Tuning an antibody Fv against a halobacterial DsrE family protein

The surface that the antibody covered on its target, a DsrE family protein from Halobacteria, combined helices rich in acidic side chains with short stretches of strand and loop that offered exposed backbone. All structures and binding outcomes described here were computed, and none was measured.

Target sequence: MAKHAFLLLSSPETPGKFANPLTYARQLDEAGHQVAVYFDGAATYWFDGIEDHPEPAVRAYEDAKELGLIAGVCDHCATFKGVADAVEAEGFEIQGTEHAPDVAGLVDDGYELHIV

Starting Fv: VH: EVQLQESGPSLVKPSQTLSLTCSVTGDSVTRRLWSWIRKFPGNKLEYMGYIQINGNTYYHPSLKSRISITRDTSKNQHYLQLSSVTTEDTATYYCANGLTSYWGEGTLVTVSA VL: DIVLTQSPATLSVTPGDSVSLSCRASQSISTRLHWYQQKSHESPRLLIKYASTLESGIPSRFSGSGSGTDFTLSINSVETEDFGMYFCQQAYKFPLTFGGGTKLEIK

In silico complex, binder last:
Amino acid sequence: MAKHAFLLLSSPETPGKFANPLTYARQLDEAGHQVAVYFDGAATYWFDGIEDHPEPAVRAYEDAKELGLIAGVCDHCATFKGVADAVEAEGFEIQGTEHAPDVAGLVDDGYELHIV
Amino acid sequence: EVQLQESGPSLVKPSQTLSLTCSVTGDSVTRRLWSWIRKFPGNKLEYMGYIQINGNTYYHPSLKSRISITRDTSKNQHYLQLSSVTTEDTATYYCANGLTSYWGEGTLVTVSA
Amino acid sequence: DIVLTQSPATLSVTPGDSVSLSCRASQSISTRLHWYQQKSHESPRLLIKYASTLESGIPSRFSGSGSGTDFTLSINSVETEDFGMYFCQQAYKFPLTFGGGTKLEIK
Repeated sequence: MAKHAFLLLSSPETPGKFANPLTYARQLDEAGHQVAVYFDGAATYWFDGIEDHPEPAVRAYEDAKELGLIAGVCDHCATFKGVADAVEAEGFEIQGTEHAPDVAGLVDDGYELHIV
Repeated sequence: EVQLQESGPSLVKPSQTLSLTCSVTGDSVTRRLWSWIRKFPGNKLEYMGYIQINGNTYYHPSLKSRISITRDTSKNQHYLQLSSVTTEDTATYYCANGLTSYWGEGTLVTVSA
Repeated sequence: DIVLTQSPATLSVTPGDSVSLSCRASQSISTRLHWYQQKSHESPRLLIKYASTLESGIPSRFSGSGSGTDFTLSINSVETEDFGMYFCQQAYKFPLTFGGGTKLEIK
């Protein structure tokens, strides 16, 4: 078993940078690995009008979310970008101004980081 | 194959804390999100909340002051605690793998004096 | 909270009949709707996810359709093992909510 963390940083204007890493996360999970996906930076705009993104990316997101592979959304970024309510509607609590993820904590826990 | 089994008391008195265990076999509690859902008499289902792979939780707003979902990775179990119960908390309680993907067998909890 | 209204409450049919079960949402939920079957003394089982995607291992006589506010679960040629409760569930917005169910029973 390996540990893999996907840190999504790209704008939703590049939907392949969501569909592909989310699919990779599901494949690694199906193979028995520990997987976590984080939405950070510009990727937090994903939550503004989720249904408006291309269907393959939306399905990949929904599948990963259903399994609980989406571990967090950057609180600071979501608040700053005005998408905090949309993030909470997806079930993620916005607690403050902390950046998600705690990268040092992930590395200390043995996660390999994949930045997209 | 993942298997889920709920356990705990079938009878709880009002004002006490309801405590249930979900035992997981065939997968690790840290690899998935784990949920609790309850079914009231009359077939009304309520999604209670979850514990995420990183330990973060979500709770239904109406339960937020009374609910706690936790886990023990060494026992491969996760737990529901619901405090200050009333007869309106009588229900069949299910644990689930993922948000609502795969449900355990369920356990009936009756809250009665 | 998003309210899901299922109709009819009870549907009585003979094996071999084809049936449709309705679920209506109080607001648009796109295609983020799931269908479950719960047989007597069993736990709920996922049948259809995202309105129309058949879950692995579910017989092809089950199908789902709809988007927005109106959704349908269809069973082509009901078999005796299909009798039980059917629930819809929205996955659009937390808190996640369920419909009140439709009981499919033998006529």

Residues are numbered sequentially along each chain, without a standard antibody scheme. The heavy chain lay across target D29 to A36 and K65 to A71, while the light chain faced target E51, R59, E62 and D63. Both reached the stretch from target A89 to E93. Each candidate was built on the baseline, the best design so far, and compared with it.

The first candidate carried heavy-chain S101L in CDR-H3, where serine had hydrogen-bonded to target E66. Predicted binding was stronger, and this became the baseline. Leucine gave up the hydrogen bonding but rested against both E66 and target L67. Covering nonpolar surface was probably worth more here than polar bonds that water could also supply.

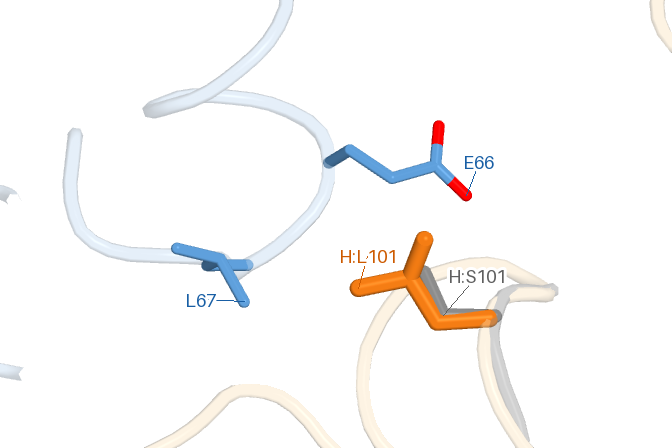
Heavy-chain S101L beside target E66 and L67, with the old side chain in gray, the new one in orange and target residues in blue. Dashes in these pictures mark polar contacts in a single prediction; the text counts only contacts that most of the models share.

Heavy-chain Q52F+N56I changed CDR-H2. Q52 had touched target G68 and A71 and hydrogen-bonded to the backbone of I70, while N56 only grazed A71. Computed binding went down sharply. F52 lay against target I70, A71 and F92 without the hydrogen bond, and I56 found no lasting partner. A bulky ring may suit this exposed backbone poorly, although the effects of the two mutations could not be separated.

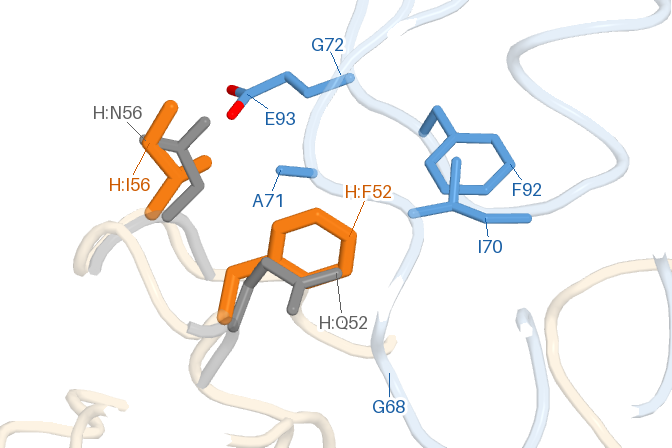
Heavy-chain Q52F+N56I with target G68, I70, A71 and F92.

Light-chain R32N replaced a CDR-L1 arginine that formed salt bridges with target E51, E62 and E90, despite sitting near the like charge of target K65. The mutation was predicted to be strongly deleterious. Asparagine hardly reached E62, and the salt bridges disappeared. This acidic cluster seemed to need a long, positively charged side chain.

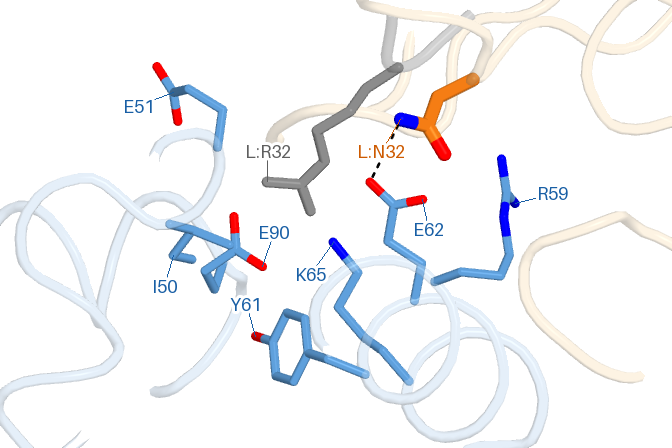
Light-chain R32N among target E51, E62, K65 and E90.

Next came heavy-chain T100D + light-chain Y92H. T100, in CDR-H3, had hydrogen-bonded to target E66, and Y92, in CDR-L3, had brushed target E51, A89 and E90. By the model, this candidate was less likely to bind. H92 gained a hydrogen bond to E51, but D100 put a negative charge next to E66, and heavy-chain L99 lost its backbone bond to that glutamate. Repulsion was a plausible cause, even though light-chain K49 now paired with E66.

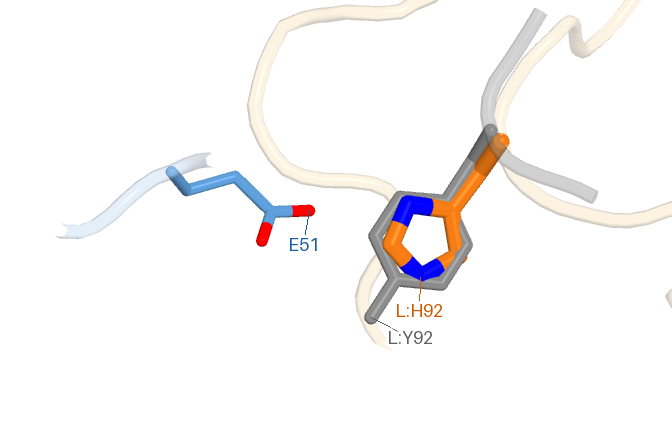
Light-chain Y92H next to target E51.

Light-chain R32L+Y50K altered the same salt-bridging arginine along with a CDR-L2 tyrosine, which had leaned on target R59 and E62 and hydrogen-bonded to D63 and the nearby backbone. The pair was expected to reduce affinity. L32 kept only a nonpolar contact with E62, while K50 formed a salt bridge with D63. Heavy-chain CDR-H1 also lost bonds to target D29, Q34 and L67. The new charge pair apparently could not replace the networks that arginine and tyrosine had made.

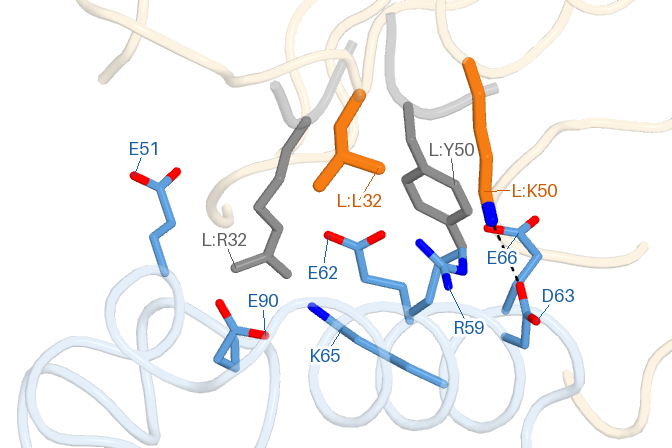
Light-chain R32L+Y50K with target E51, R59, E62, D63 and E90.

In CDR-H1, heavy-chain L33S shortened a residue that sat against target G68 and made a backbone-to-backbone hydrogen bond with L67. Predicted binding was much weaker. Serine scarcely met G68, the backbone bond vanished, and heavy-chain Q52 lost its hold on target G68, I70 and A71. The leucine's bulk probably helped seat both heavy-chain loops on this stretch.

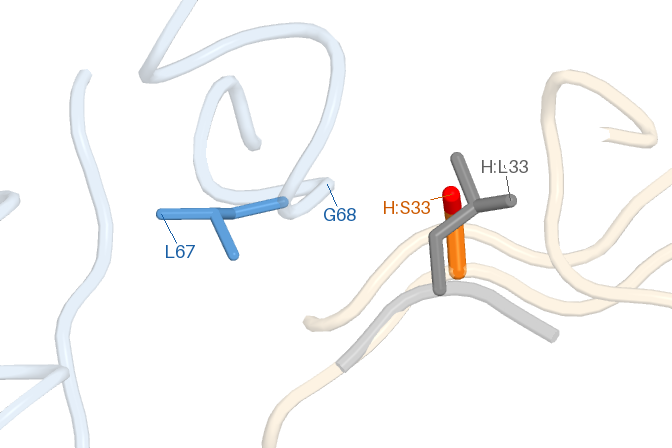
Heavy-chain L33S near target L67 and G68.

Heavy-chain Y50R replaced a CDR-H2 tyrosine that hydrogen-bonded to the backbone of target G91. The model found this candidate far less likely to bind. It produced no reliable bound arrangement, so there were no new contacts to interpret. A flexible, charged side chain may have been a poor substitute for the rigid ring, but that remained a guess.

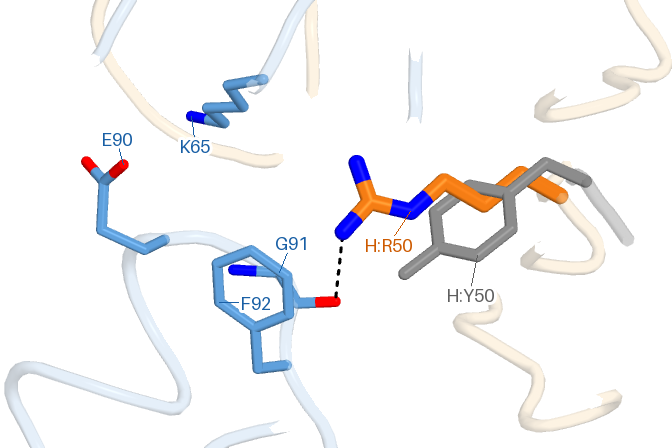
Heavy-chain Y50R with target K65, E90, G91 and F92.

Heavy-chain G98T added a side chain in CDR-H3, where glycine had only skimmed target E66 and L67. Computed binding went down. Threonine touched both residues, but heavy-chain L33 lost its backbone bond to L67, heavy-chain L101 lost contact with L67, and light-chain Y50 came away from target R59. The added bulk likely displaced neighbors that were already well placed.

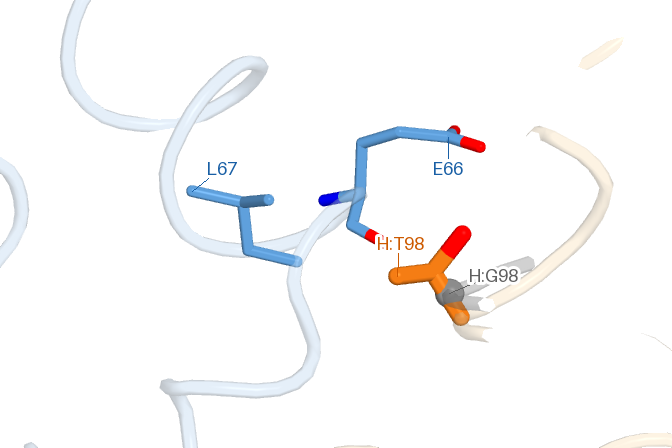
Heavy-chain G98T beside target E66 and L67.

Heavy-chain T57V+L101V combined a CDR-H2 position at the edge of target E93 with the leucine covering target E66 and L67. This was predicted to be deleterious. V57 stayed as marginal as threonine had been, and V101 touched E66 alone. The shorter reach could have mattered, but so could the loss of the threonine hydroxyl, and the pair did not distinguish between them.

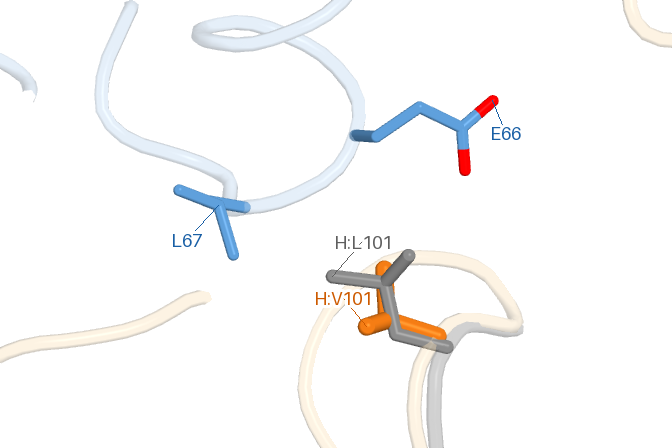
Heavy-chain L101V alongside target E66 and L67.

Heavy-chain Y58T removed a CDR-H2 ring that made only light contact with target G91. It was expected to reduce affinity greatly. Threonine actually sat against G91 and hydrogen-bonded to its backbone, yet heavy-chain Q52 shifted from target G68, I70 and A71 toward F92. The tyrosine may therefore have supported the loop's position more than its own contact suggested.

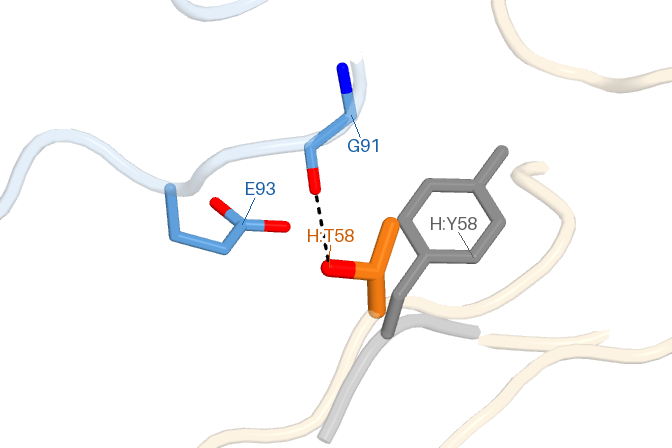
Heavy-chain Y58T near target G91 and E93.

Heavy-chain N56K + light-chain Y92K placed lysines at two peripheral sites, where asparagine had grazed target A71 and tyrosine had brushed target E51, A89 and E90. Computed binding went up, and both mutations entered the baseline. K92 lay along E51 and formed a salt bridge with it, light-chain R32 also settled against E51, and K56 had no persistent partner. The salt bridge was the most visible explanation, though K56 might have helped through general attraction to an acidic target.

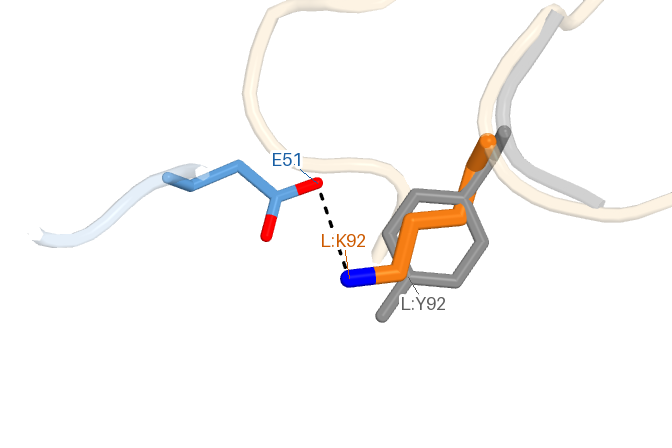
Light-chain Y92K next to target E51.

Heavy-chain W34N + light-chain E55M changed residues in CDR-H1 and CDR-L2 that had no regular contact with the target. The combination was predicted to be beneficial and was carried forward. Neither new residue engaged the target, while heavy-chain Q52 eased off target G68 and light-chain R32 lay less closely against target E51. The contacts did not explain the gain. Removing a negative charge or subtly reshaping a loop were both possibilities.

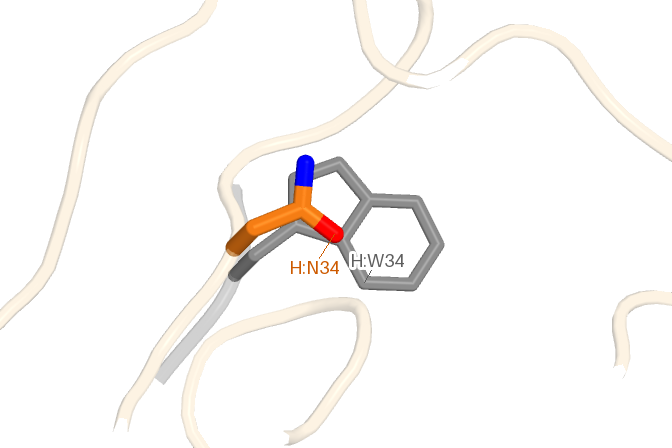
Heavy-chain W34N, with no target residue close enough to be drawn.

Light-chain F94I changed a CDR-L3 phenylalanine that spanned target A89, E90 and G91 and shared a backbone hydrogen bond with A89. Predicted binding became far weaker. Isoleucine kept the bond and the contacts with A89 and G91 but missed E90, while heavy-chain Q52 and Y58 drew away from target A71 and G91, respectively. Hydrophobicity alone seemed insufficient where a broad, flat ring had fitted.

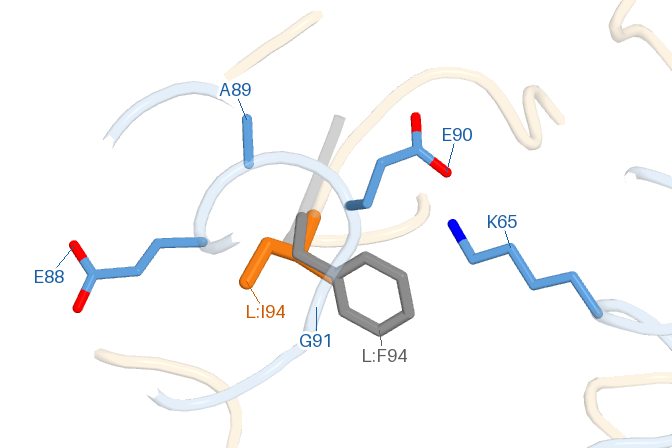
Light-chain F94I with target A89, E90 and G91.

Heavy-chain L33F+Y50R revisited the leucine that held target L67 and G68 and the tyrosine bonded to the backbone of target G91. The model rated the pair less likely to bind. F33 touched target G68 and I70, and its backbone bond moved from L67 to G68. R50 kept a bond to G91, but heavy-chain Q52 lost its bond to I70, and heavy-chain R31 and R32 loosened against target D29. Arginine could thus reach the tyrosine's partner, which hinted that the ring's shape mattered too, although F33 may have shared in the loss.

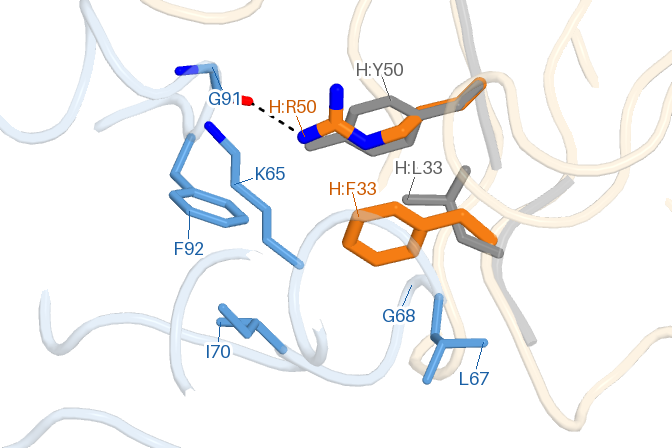
Heavy-chain L33F+Y50R with target L67, G68, I70 and G91.

Heavy-chain L101V was then tested alone, again trimming the leucine over target E66 and L67. It was predicted to be neutral, and the baseline kept leucine. This time valine reached both residues, suggesting that either aliphatic side chain could cover the patch. That cast some suspicion on heavy-chain T57V in the earlier pair, although the baseline had changed in between.

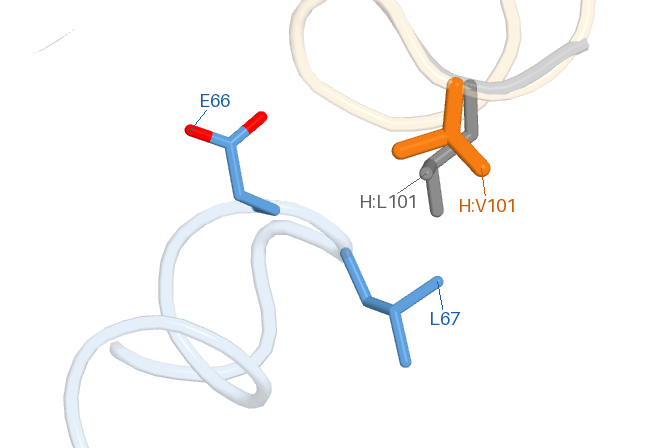
Heavy-chain L101V beside target E66 and L67.

Heavy-chain R31N+I53E involved CDR-H1 and CDR-H2. R31 had formed a salt bridge with target D29, bonded to the backbone of D29 and H33, and touched G32 and Q34, while I53 rested on target A36 and A71. Computed binding fell. N31 retained only contact with Q34, E53 hardly touched the target, and heavy-chain T30 lost its backbone bond to Q34. Losing a charge pair and placing a carboxylate by a nonpolar patch could each have contributed, despite new backbone bonds from heavy-chain Q52 and K56.

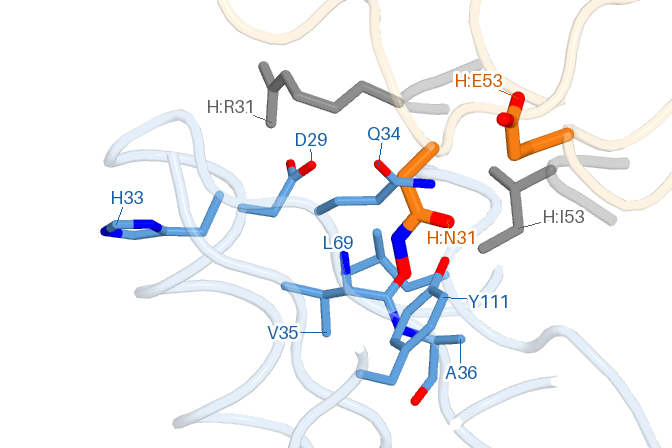
Heavy-chain R31N+I53E with target D29, H33, Q34 and A36.

Heavy-chain Q52N shortened the glutamine that bonded to the backbone of target I70 and touched A71. Expected affinity was about the same, so glutamine stayed. Asparagine only grazed those residues, while heavy-chain N54 exchanged its bond to the A71 backbone for one to target Y38. The I70 bond therefore appeared dispensable, perhaps because the loop found another partner.

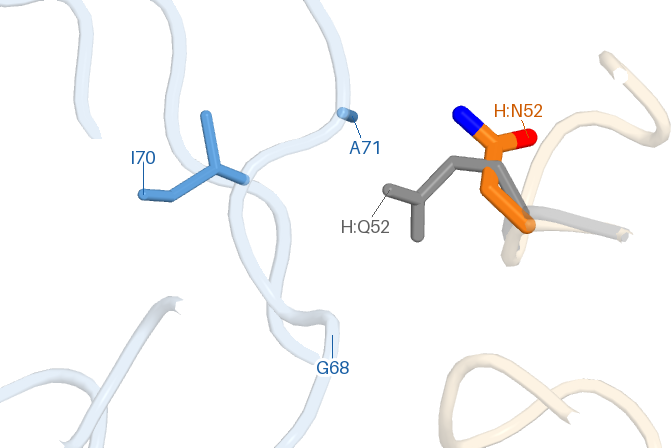
Heavy-chain Q52N near target G68, I70 and A71.

The best design overall carried heavy-chain W34N+N56K+S101L and light-chain E55M+Y92K. Its predicted binding was far stronger than that of the starting Fv, and its interface was modelled with confidence.

Final Fv: VH: EVQLQESGPSLVKPSQTLSLTCSVTGDSVTRRLNSWIRKFPGNKLEYMGYIQINGKTYYHPSLKSRISITRDTSKNQHYLQLSSVTTEDTATYYCANGLTLYWGEGTLVTVSA VL: DIVLTQSPATLSVTPGDSVSLSCRASQSISTRLHWYQQKSHESPRLLIKYASTLMSGIPSRFSGSGSGTDFTLSINSVETEDFGMYFCQQAKKFPLTFGGGTKLEIK

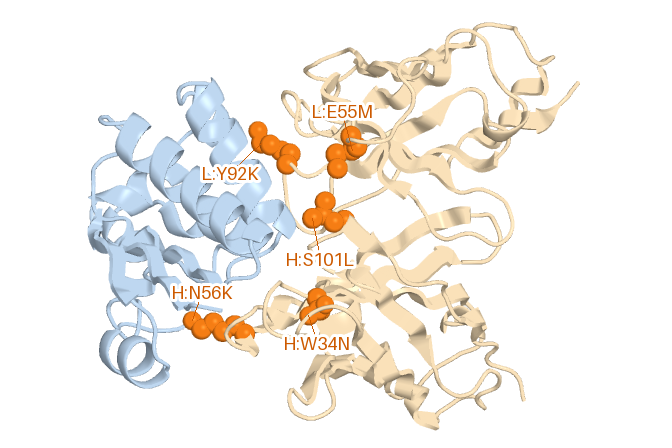
The final complex, with the target in pale blue, the Fv in pale orange and side chains that differ from the start as orange spheres.

Taken together, the predictions favored positive charge facing the target's acidic residues, above all light-chain R32 among E51, E62 and E90. Light-chain K92 at target E51 and heavy-chain R31 at target D29 fitted that pattern, though each was tested only in a pair. They also favored leucine or valine at heavy-chain 101 over target E66 and L67, leucine at heavy-chain 33 against target G68, and room left by heavy-chain G98. Around target A89 to G91, aromatic rings were preferred at light-chain 94 and heavy-chain 50 and 58, while heavy-chain 52 accepted either amide side chain.

The predictions disfavored shrinking those rings, removing the arginine from the glutamate cluster, or crowding heavy-chain 98. With less certainty, they argued against acidic residues facing target E66 or A36, and against replacing light-chain Y50 over target R59 to D63. A new contact was no guarantee of better computed binding, particularly when neighboring residues lost theirs.